Minibinder against a yippee-like protein: notes on the edits

The target is a yippee-like protein from Dimargaritaceae, possibly a single domain of it, and the binder is a 76-residue minibinder. Everything said here about structure and binding is computed; none of it has been measured.

Target sequence: MGMKHKVYMDPKAVYSCSHCETHFTVQSELVSKNFTGRHGAAYLFHTVANVYDGKPCERTMLTGDHIVCDLYCMGCMHIVGWKYIKAFTKTEKYKENKSILEISILNRPRK

Starting binder sequence: MSELIKELKELKKEFKDEDPYVAPMLQYLINKAKKVIRESKSEEEMEKGLEKVAKMKIRLLPAVEESKKRKKYYYN

The target's site combines a greasy, aromatic patch with exposed backbone. Y52, Y72 and M77 form the patch, the loop from M74 to I79 runs beside it, and a second loop, G54-K55-P56, sits at one edge. K55, R38, R59 and K95 add positive charge around the site.

The starting binder meets this surface mainly with two helices. From helix 2, M25 packs against the target's Y52, Y72 and M77, while Y28 covers Y52, M74 and M77 and hydrogen-bonds to the backbone of M74. From helix 3, M56 lies against G75, C76 and M77, and R59 packs on M77 and H78 and hydrogen-bonds to the backbone of C76. In the loop before helix 2, Y21 covers G54, K55 and P56. Each variant below is built from the parent sequence, meaning the best design at that point, and is compared with it.

Where M56Y is made, this binder's predicted affinity drops. M56 is the helix 3 methionine resting on the target's G75, C76 and M77. The variant has no reliable modelled placement, so Y56's own contacts are unknown. Tyrosine is bulkier and more rigid than methionine, and may not fit the space M56 fills. The parent sequence stays.

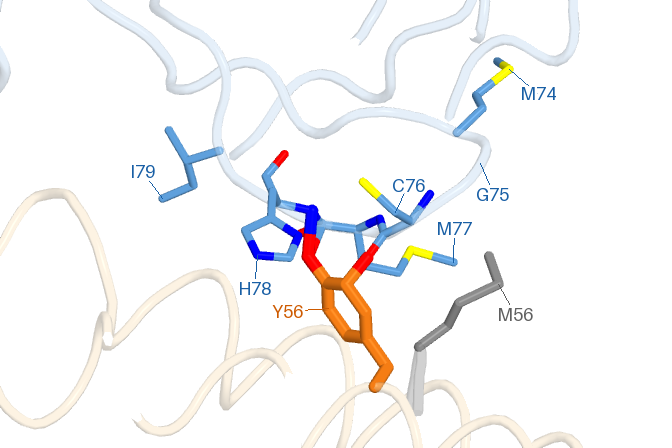
M56Y up close, with the old side chain in gray, the new one in orange and the target's M74, G75, C76, M77, H78 and I79 in blue. Only one of the repeated predictions is pictured each time, with dashes for its possible hydrogen bonds; the text goes by what most predictions agree on, which may be fewer bonds.

Y21H, Y28E, K32P and R70D, made together, are worth a look, because they are predicted to impair binding to the target. Y21 and Y28 both pack on the target in the parent, K32 has no steady contact, and R70 sits near the target's K55, positive beside positive. D70 would reverse that clash, but E28 puts a negative charge where an aromatic ring met Y52, M74 and M77. That swap is a plausible cost, though the four edits can't be separated. The parent sequence is kept.

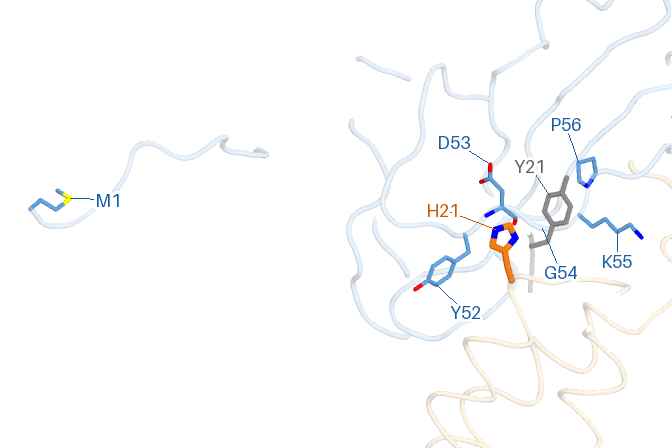
Y21H, one of the four edits, shown with the target's M1, Y52, D53, G54, K55 and P56.

Introducing E44K is expected to leave binding to the target intact. Position 44 is in helix 3, and neither the glutamate nor the lysine has a steady contact with the target. Even a full reversal of charge seems to matter little this far from the interface. With no gain to carry forward, E44 remains.

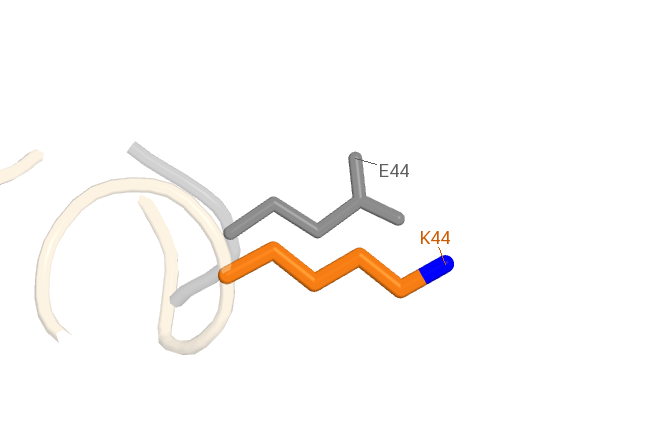
E44K up close, where no target residue is near enough to be drawn.

R59Q in the binder: likely a poorer binder than the parent sequence, by prediction. R59 packs on the target's M77 and H78, and its side chain hydrogen-bonds to the backbone of C76. Glutamine is polar too and could in principle form a similar bond, but the model doesn't settle on a pose for it. The contacts therefore don't say why the swap fails, and R59 stays.

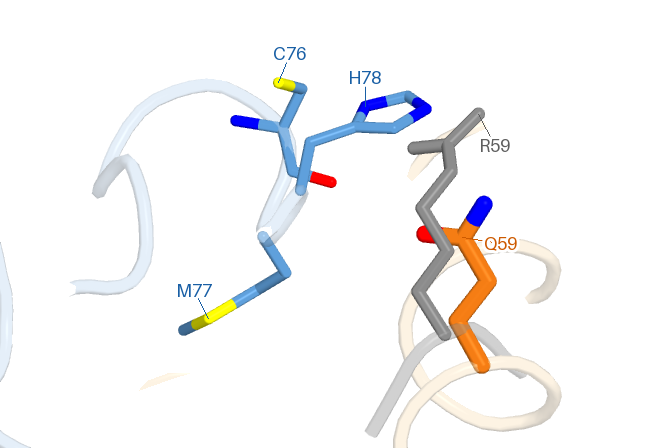
R59Q laid onto the earlier design's pose, beside the target's C76, M77 and H78.

If Y21N, K32Q, R59P and R70K were made together, binding of this binder to the target would probably be compromised. Two of the four positions hold real contacts: Y21 on the target's G54, K55 and P56, and R59 on C76, M77 and H78. N21 is much smaller than tyrosine, and P59 has no polar side chain to replace arginine's hydrogen bond. Either could contribute, but the set doesn't show which does. The parent sequence is unchanged.

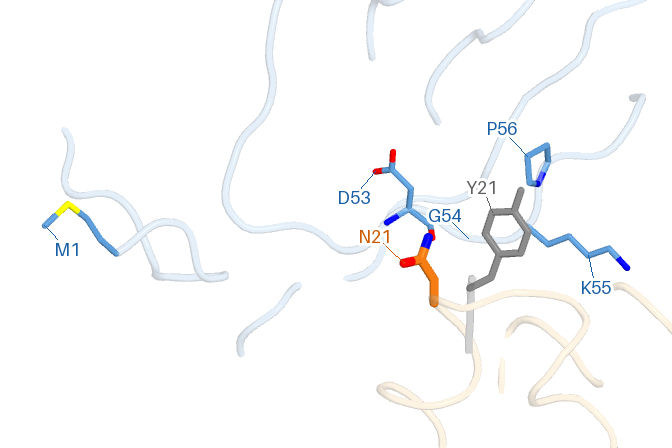
Y21N, one of the four edits, with the target's M1, D53, G54, K55 and P56.

As far as binding the target goes, Y21L is predicted to be detrimental. This edit tests position 21 alone. Leucine is still greasy but has no aromatic ring and covers less surface than the tyrosine that lies over the target's G54, K55 and P56. The inference is that this loop favors a broad aromatic side chain, although L21 itself can't be placed with confidence. Y21 is retained.

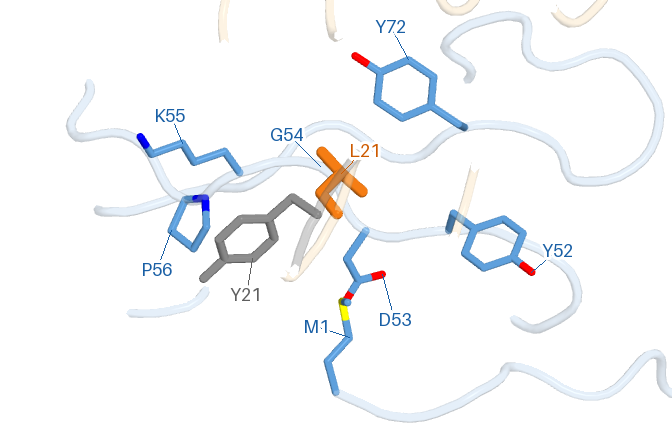
Y21L laid onto the earlier design's pose, near the target's M1, Y52, D53, G54, K55, P56 and Y72.

Where P20A is made, this binder's predicted affinity falls. P20 is in the loop next to Y21 and only grazes the target's M1. So slight a contact doesn't explain the drop, and the variant's pose is too uncertain to help. The parent sequence keeps its proline.

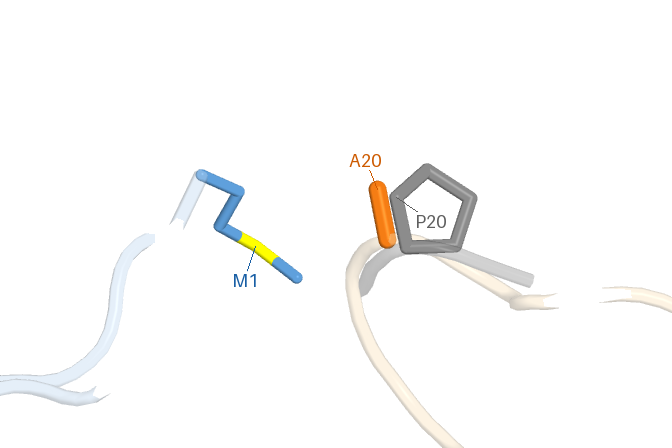
P20A laid onto the earlier design's pose, beside the target's M1.

L29Q, K32I, A63H and R70K, made together, are worth a look, because the prediction is that they impair binding to the target. In the parent, L29 makes light contact with the target's M77 and A63 with Y72, K32 has no steady contact, and R70 lies near K55. Lysine at 70 keeps the positive charge there. Q29 and H63 bring polar groups, and H63 also brings bulk, beside a largely greasy patch, but no single edit can be blamed. None is carried forward.

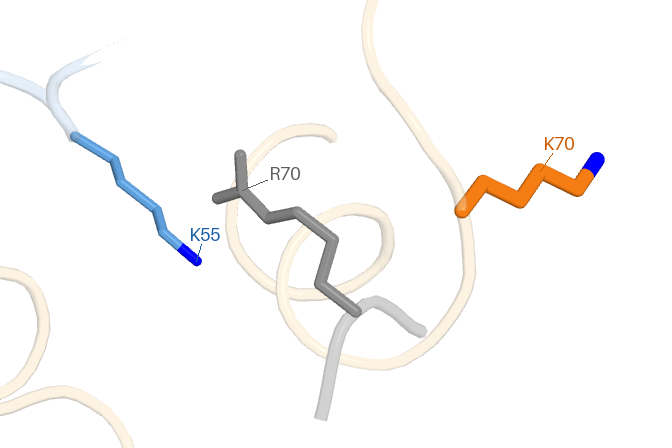
R70K, one of the four edits, laid onto the earlier design's pose beside the target's K55.

Introducing M56V is expected to lower binding to the target. The position is again the methionine that packs on the target's G75, C76 and M77. Valine is greasy but shorter, so it probably covers less of that surface. No trustworthy pose is available to check this. M56 stays.

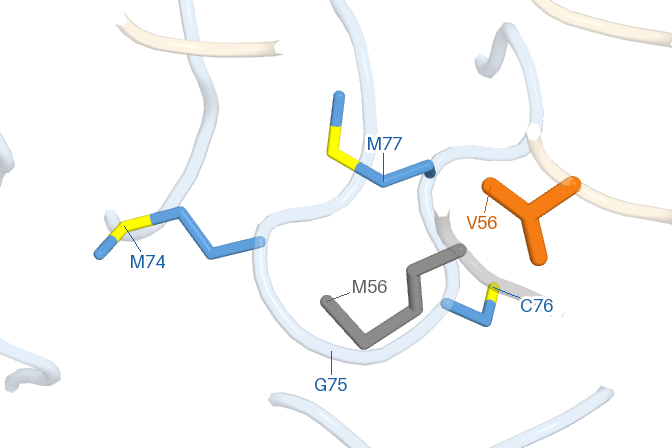
M56V up close, with the target's M74, G75, C76 and M77.

M25V in the binder: likely a poorer binder than the parent sequence, as modelled. M25 reaches the target's Y52, Y72 and M77 from helix 2. Valine keeps the greasy character but loses length, which may leave part of this patch uncovered. Its actual placement is unresolved, and the parent sequence holds.

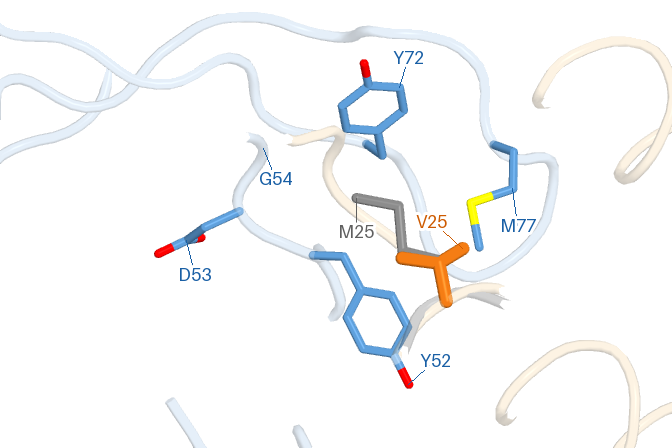
M25V laid onto the earlier design's pose, with the target's Y52, D53, G54, Y72 and M77.

If P20D, P24Y, A63Q and R70Y were made together, binding of this binder to the target would probably be compromised. P24 packs on the target's M1, P20 and A63 have only light contacts, and R70 sits near K55. Y70 would remove the like charge beside K55, yet the set as a whole still loses. With four changes and no dependable pose, the cause stays open. The parent sequence is kept.

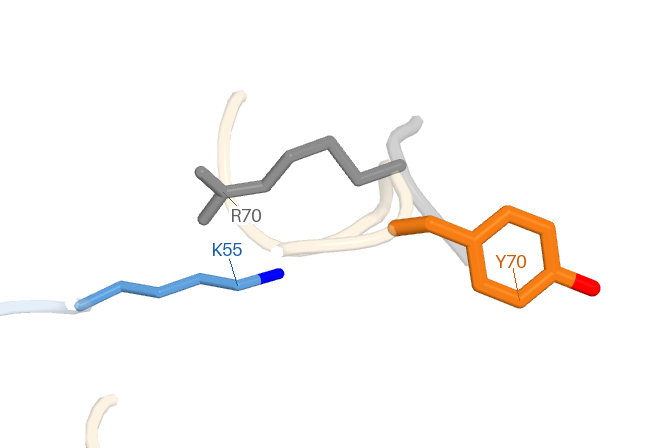
R70Y, one of the four edits, laid onto the earlier design's pose beside the target's K55.

As far as binding the target goes, P20K, Y21K, L29F and R70Y, made together, are predicted to be detrimental. Y21 is the main contact among them. K21 would replace its ring with a positive charge close to the target's own K55, and K20 adds another positive charge nearby. Repulsion is a reasonable suspicion, though the group can't prove it. The parent sequence carries on.

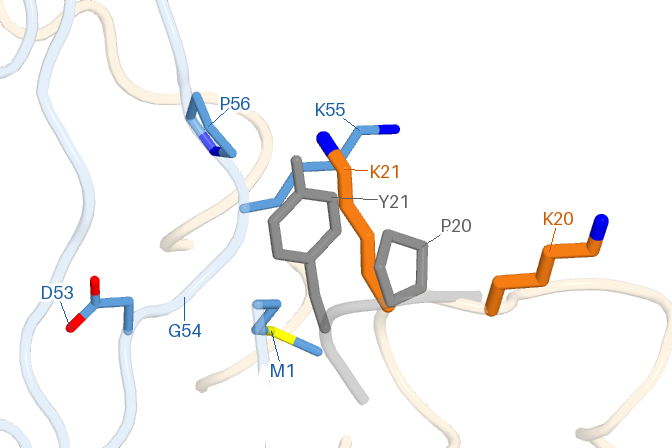
Y21K and P20K, two of the four edits, laid onto the earlier design's pose near the target's M1, D53, G54, K55 and P56.

Where A63S is made, this binder's predicted affinity climbs by a large margin. A63 made only light contact with the target's Y72. S63 packs on Y72 and I79, and its side chain hydrogen-bonds to the backbone of M77. Nearby, L60 now packs on Y72 and M77, and V64 on Y72, while R59 loses its bond to the backbone of C76. A small side chain that adds one polar group probably suits this spot, where greasy surface and open backbone meet. A63S joins the parent sequence.

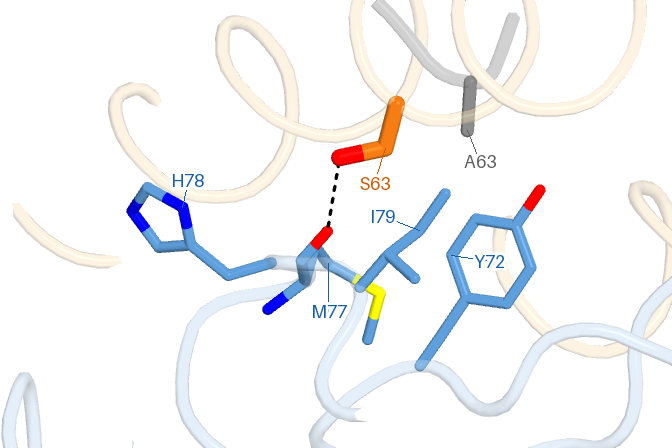
A63S, with the old binder laid onto the new pose, beside the target's Y72, M77, H78 and I79.

K32L, R59N, K71S and Y73N, made together, are worth a look, because they are predicted to improve binding to the target further. N59 still packs on the target's M77 and H78, and its side chain hydrogen-bonds to the backbone of C76, the bond R59 had just lost. L32 has no steady contact, S71 grazes T60 and N73 grazes L62. Elsewhere, N31 gains packing on M3 and Y75 a hydrogen bond to R38, while Y28's bond to the backbone of M74 and E66's salt bridge with R38 disappear. The restored bond at 59 may help, but the gain belongs to the set. All four edits are carried forward.

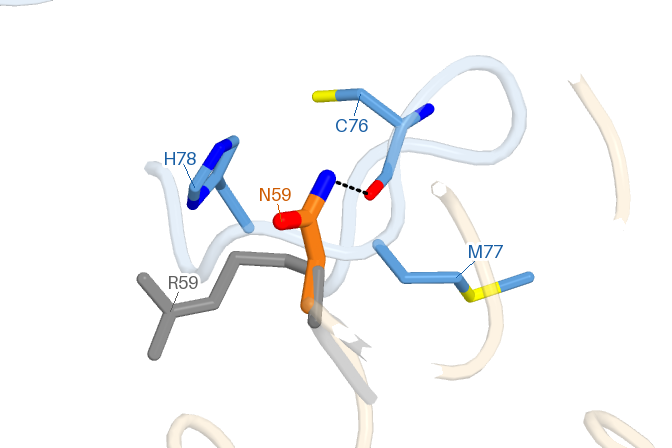
R59N, one of the four edits, with the target's C76, M77 and H78.

Introducing M25I, S63N, N59R and N73Y together is expected to lower binding to the target by a large margin. I25 keeps M25's contacts with the target's Y52, Y72 and M77. N63 keeps the side-chain bond to the backbone of M77 but no longer packs on Y72, bonding to it through its own backbone instead. R59 gives up the bond to C76 for one to H78, and Y73 grazes T60, M61 and L62. Y28 even regains its bond to M74. With so much contact preserved, the size of the loss isn't explained. The parent sequence stays as it was.

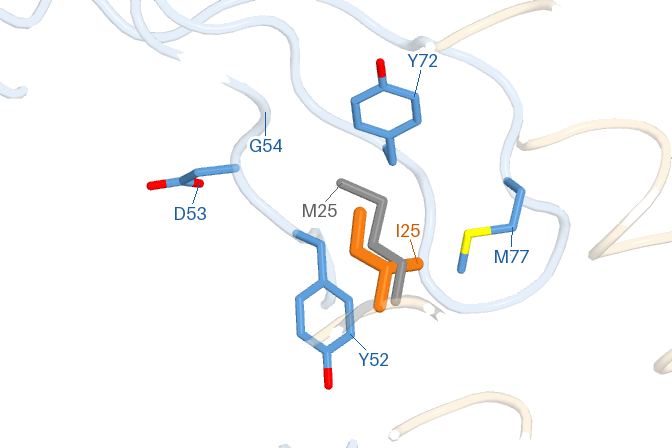
M25I, one of the four edits, with the target's Y52, D53, G54, Y72 and M77.

K69R in the binder: likely on par with the parent sequence, by prediction. K69 is in the loop after helix 3, and its backbone, not its side chain, hydrogen-bonds to the target's R59. That bond is gone in the variant, with no visible penalty, so it probably contributes little. Both residues are positively charged. K69 remains.

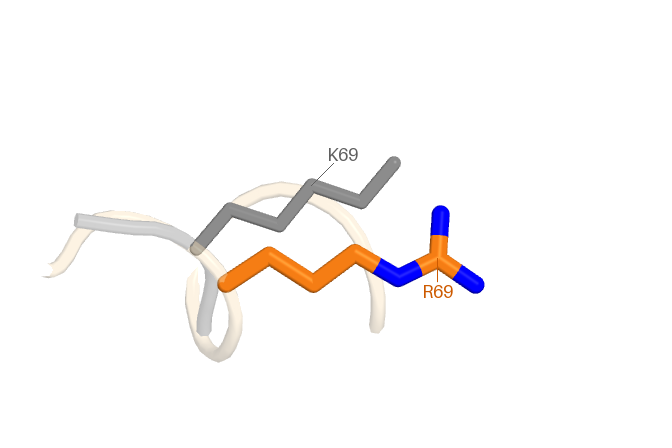
K69R up close, where no target residue is near enough to be drawn.

If M25E were made, binding of this binder to the target would probably be badly compromised. M25 lies against the target's Y52, Y72 and M77, and a negatively charged side chain is a poor match for such a greasy patch. The new pose can't be trusted, but the chemistry fits the large predicted loss. M25 is kept.

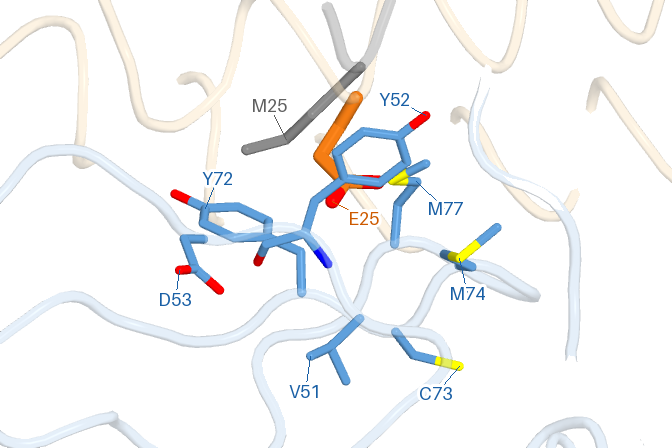
M25E laid onto the earlier design's pose, among the target's V51, Y52, D53, Y72, C73, M74 and M77.

As far as binding the target goes, S63K is predicted to be strongly detrimental. K63 still packs on the target's I79 but loses both the packing on Y72 and the bond to the backbone of M77. The bond from S67's backbone to the target's R59 goes too. A long, charged side chain appears unsuited to a place where a small polar one fits. S63 stays.

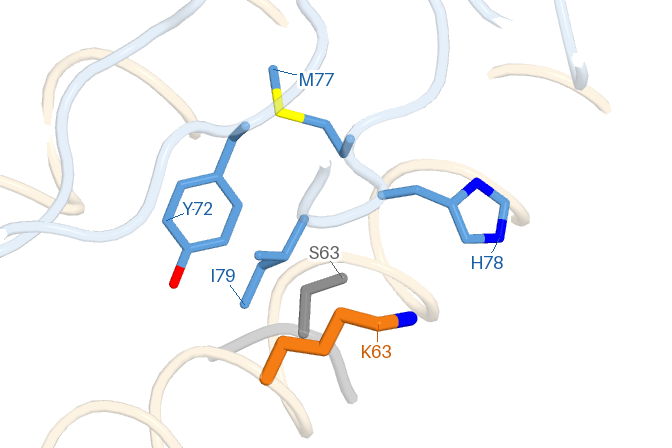
S63K up close, with the target's Y72, M77, H78 and I79.

Where M56I, V64M, K69R and N76D are made together, this binder's predicted affinity declines. I56 keeps M56's contacts, while M64 only grazes the target's Y72. In the parent, N76's side chain bonds to the backbone of the target's N34 and T36, and its own backbone bonds to T63 and K95. D76 loses all of these, gaining a salt bridge with K95 but sitting near the like-charged E92. Y75 also loses its contacts with R38. The damage at 76 is the clearest change, though the edits aren't separated. The parent sequence stands.

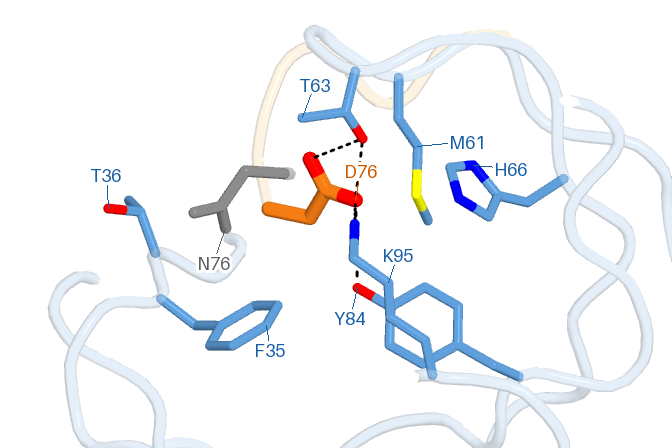
N76D, one of the four edits, with the target's F35, T36, M61, T63, H66, Y84 and K95.

The best design overall is therefore the starting sequence with A63S, K32L, R59N, K71S and Y73N, predicted to bind far better than the start.

Final binder sequence: MSELIKELKELKKEFKDEDPYVAPMLQYLINLAKKVIRESKSEEEMEKGLEKVAKMKINLLPSVEESKKRSKNYYN

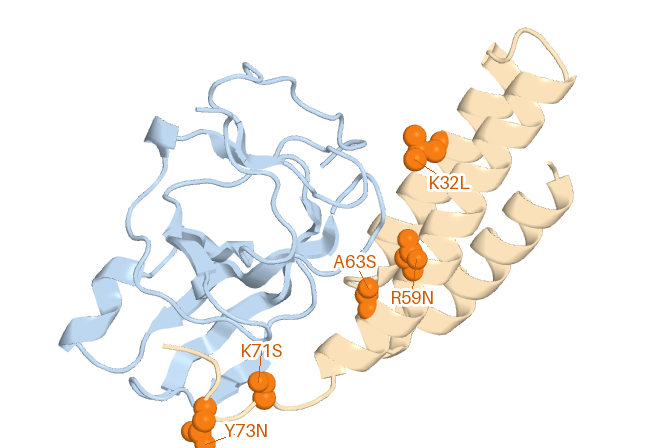
The whole final complex, with the target in pale blue, the binder in pale orange and the side chains that differ from the start as orange spheres.

What this target wants, as far as the predictions go, is a greasy core with small polar groups at its edge. M25 carries the center against the target's Y52, Y72 and M77. The predictions favor a long, uncharged side chain there: valine alone loses, glutamate loses badly, and isoleucine appears only in a losing set. M56 covers G75, C76 and M77, and both tyrosine and valine do worse in its place. L60 and V64 add greasy cover on Y72, and Y28 packs on Y52, M74 and M77.

Position 63 is predicted to favor a small polar residue. Serine beats alanine by a wide margin and lysine is much worse, while histidine, glutamine and asparagine appear only in losing sets. At 59, asparagine bonds to the backbone of the target's C76 in the best design, but its own share of the gain is unproven. Y21 should stay broad and aromatic over G54, K55 and P56, since leucine alone loses. P20 is also best left alone, for reasons the contacts don't show. At the far end, N76 and Y75 hold several polar contacts that are worth keeping.

The things to avoid, on these predictions, are charge at 25, a long charged side chain at 63, and trimming the large side chains that cover the greasy patch. Easing the like charge between R70 and K55 is unproven, because position 70 was changed only within losing sets. Positions 44 and 69 tolerate the single swaps tried, so they offer room for change but little prospect of a predicted gain.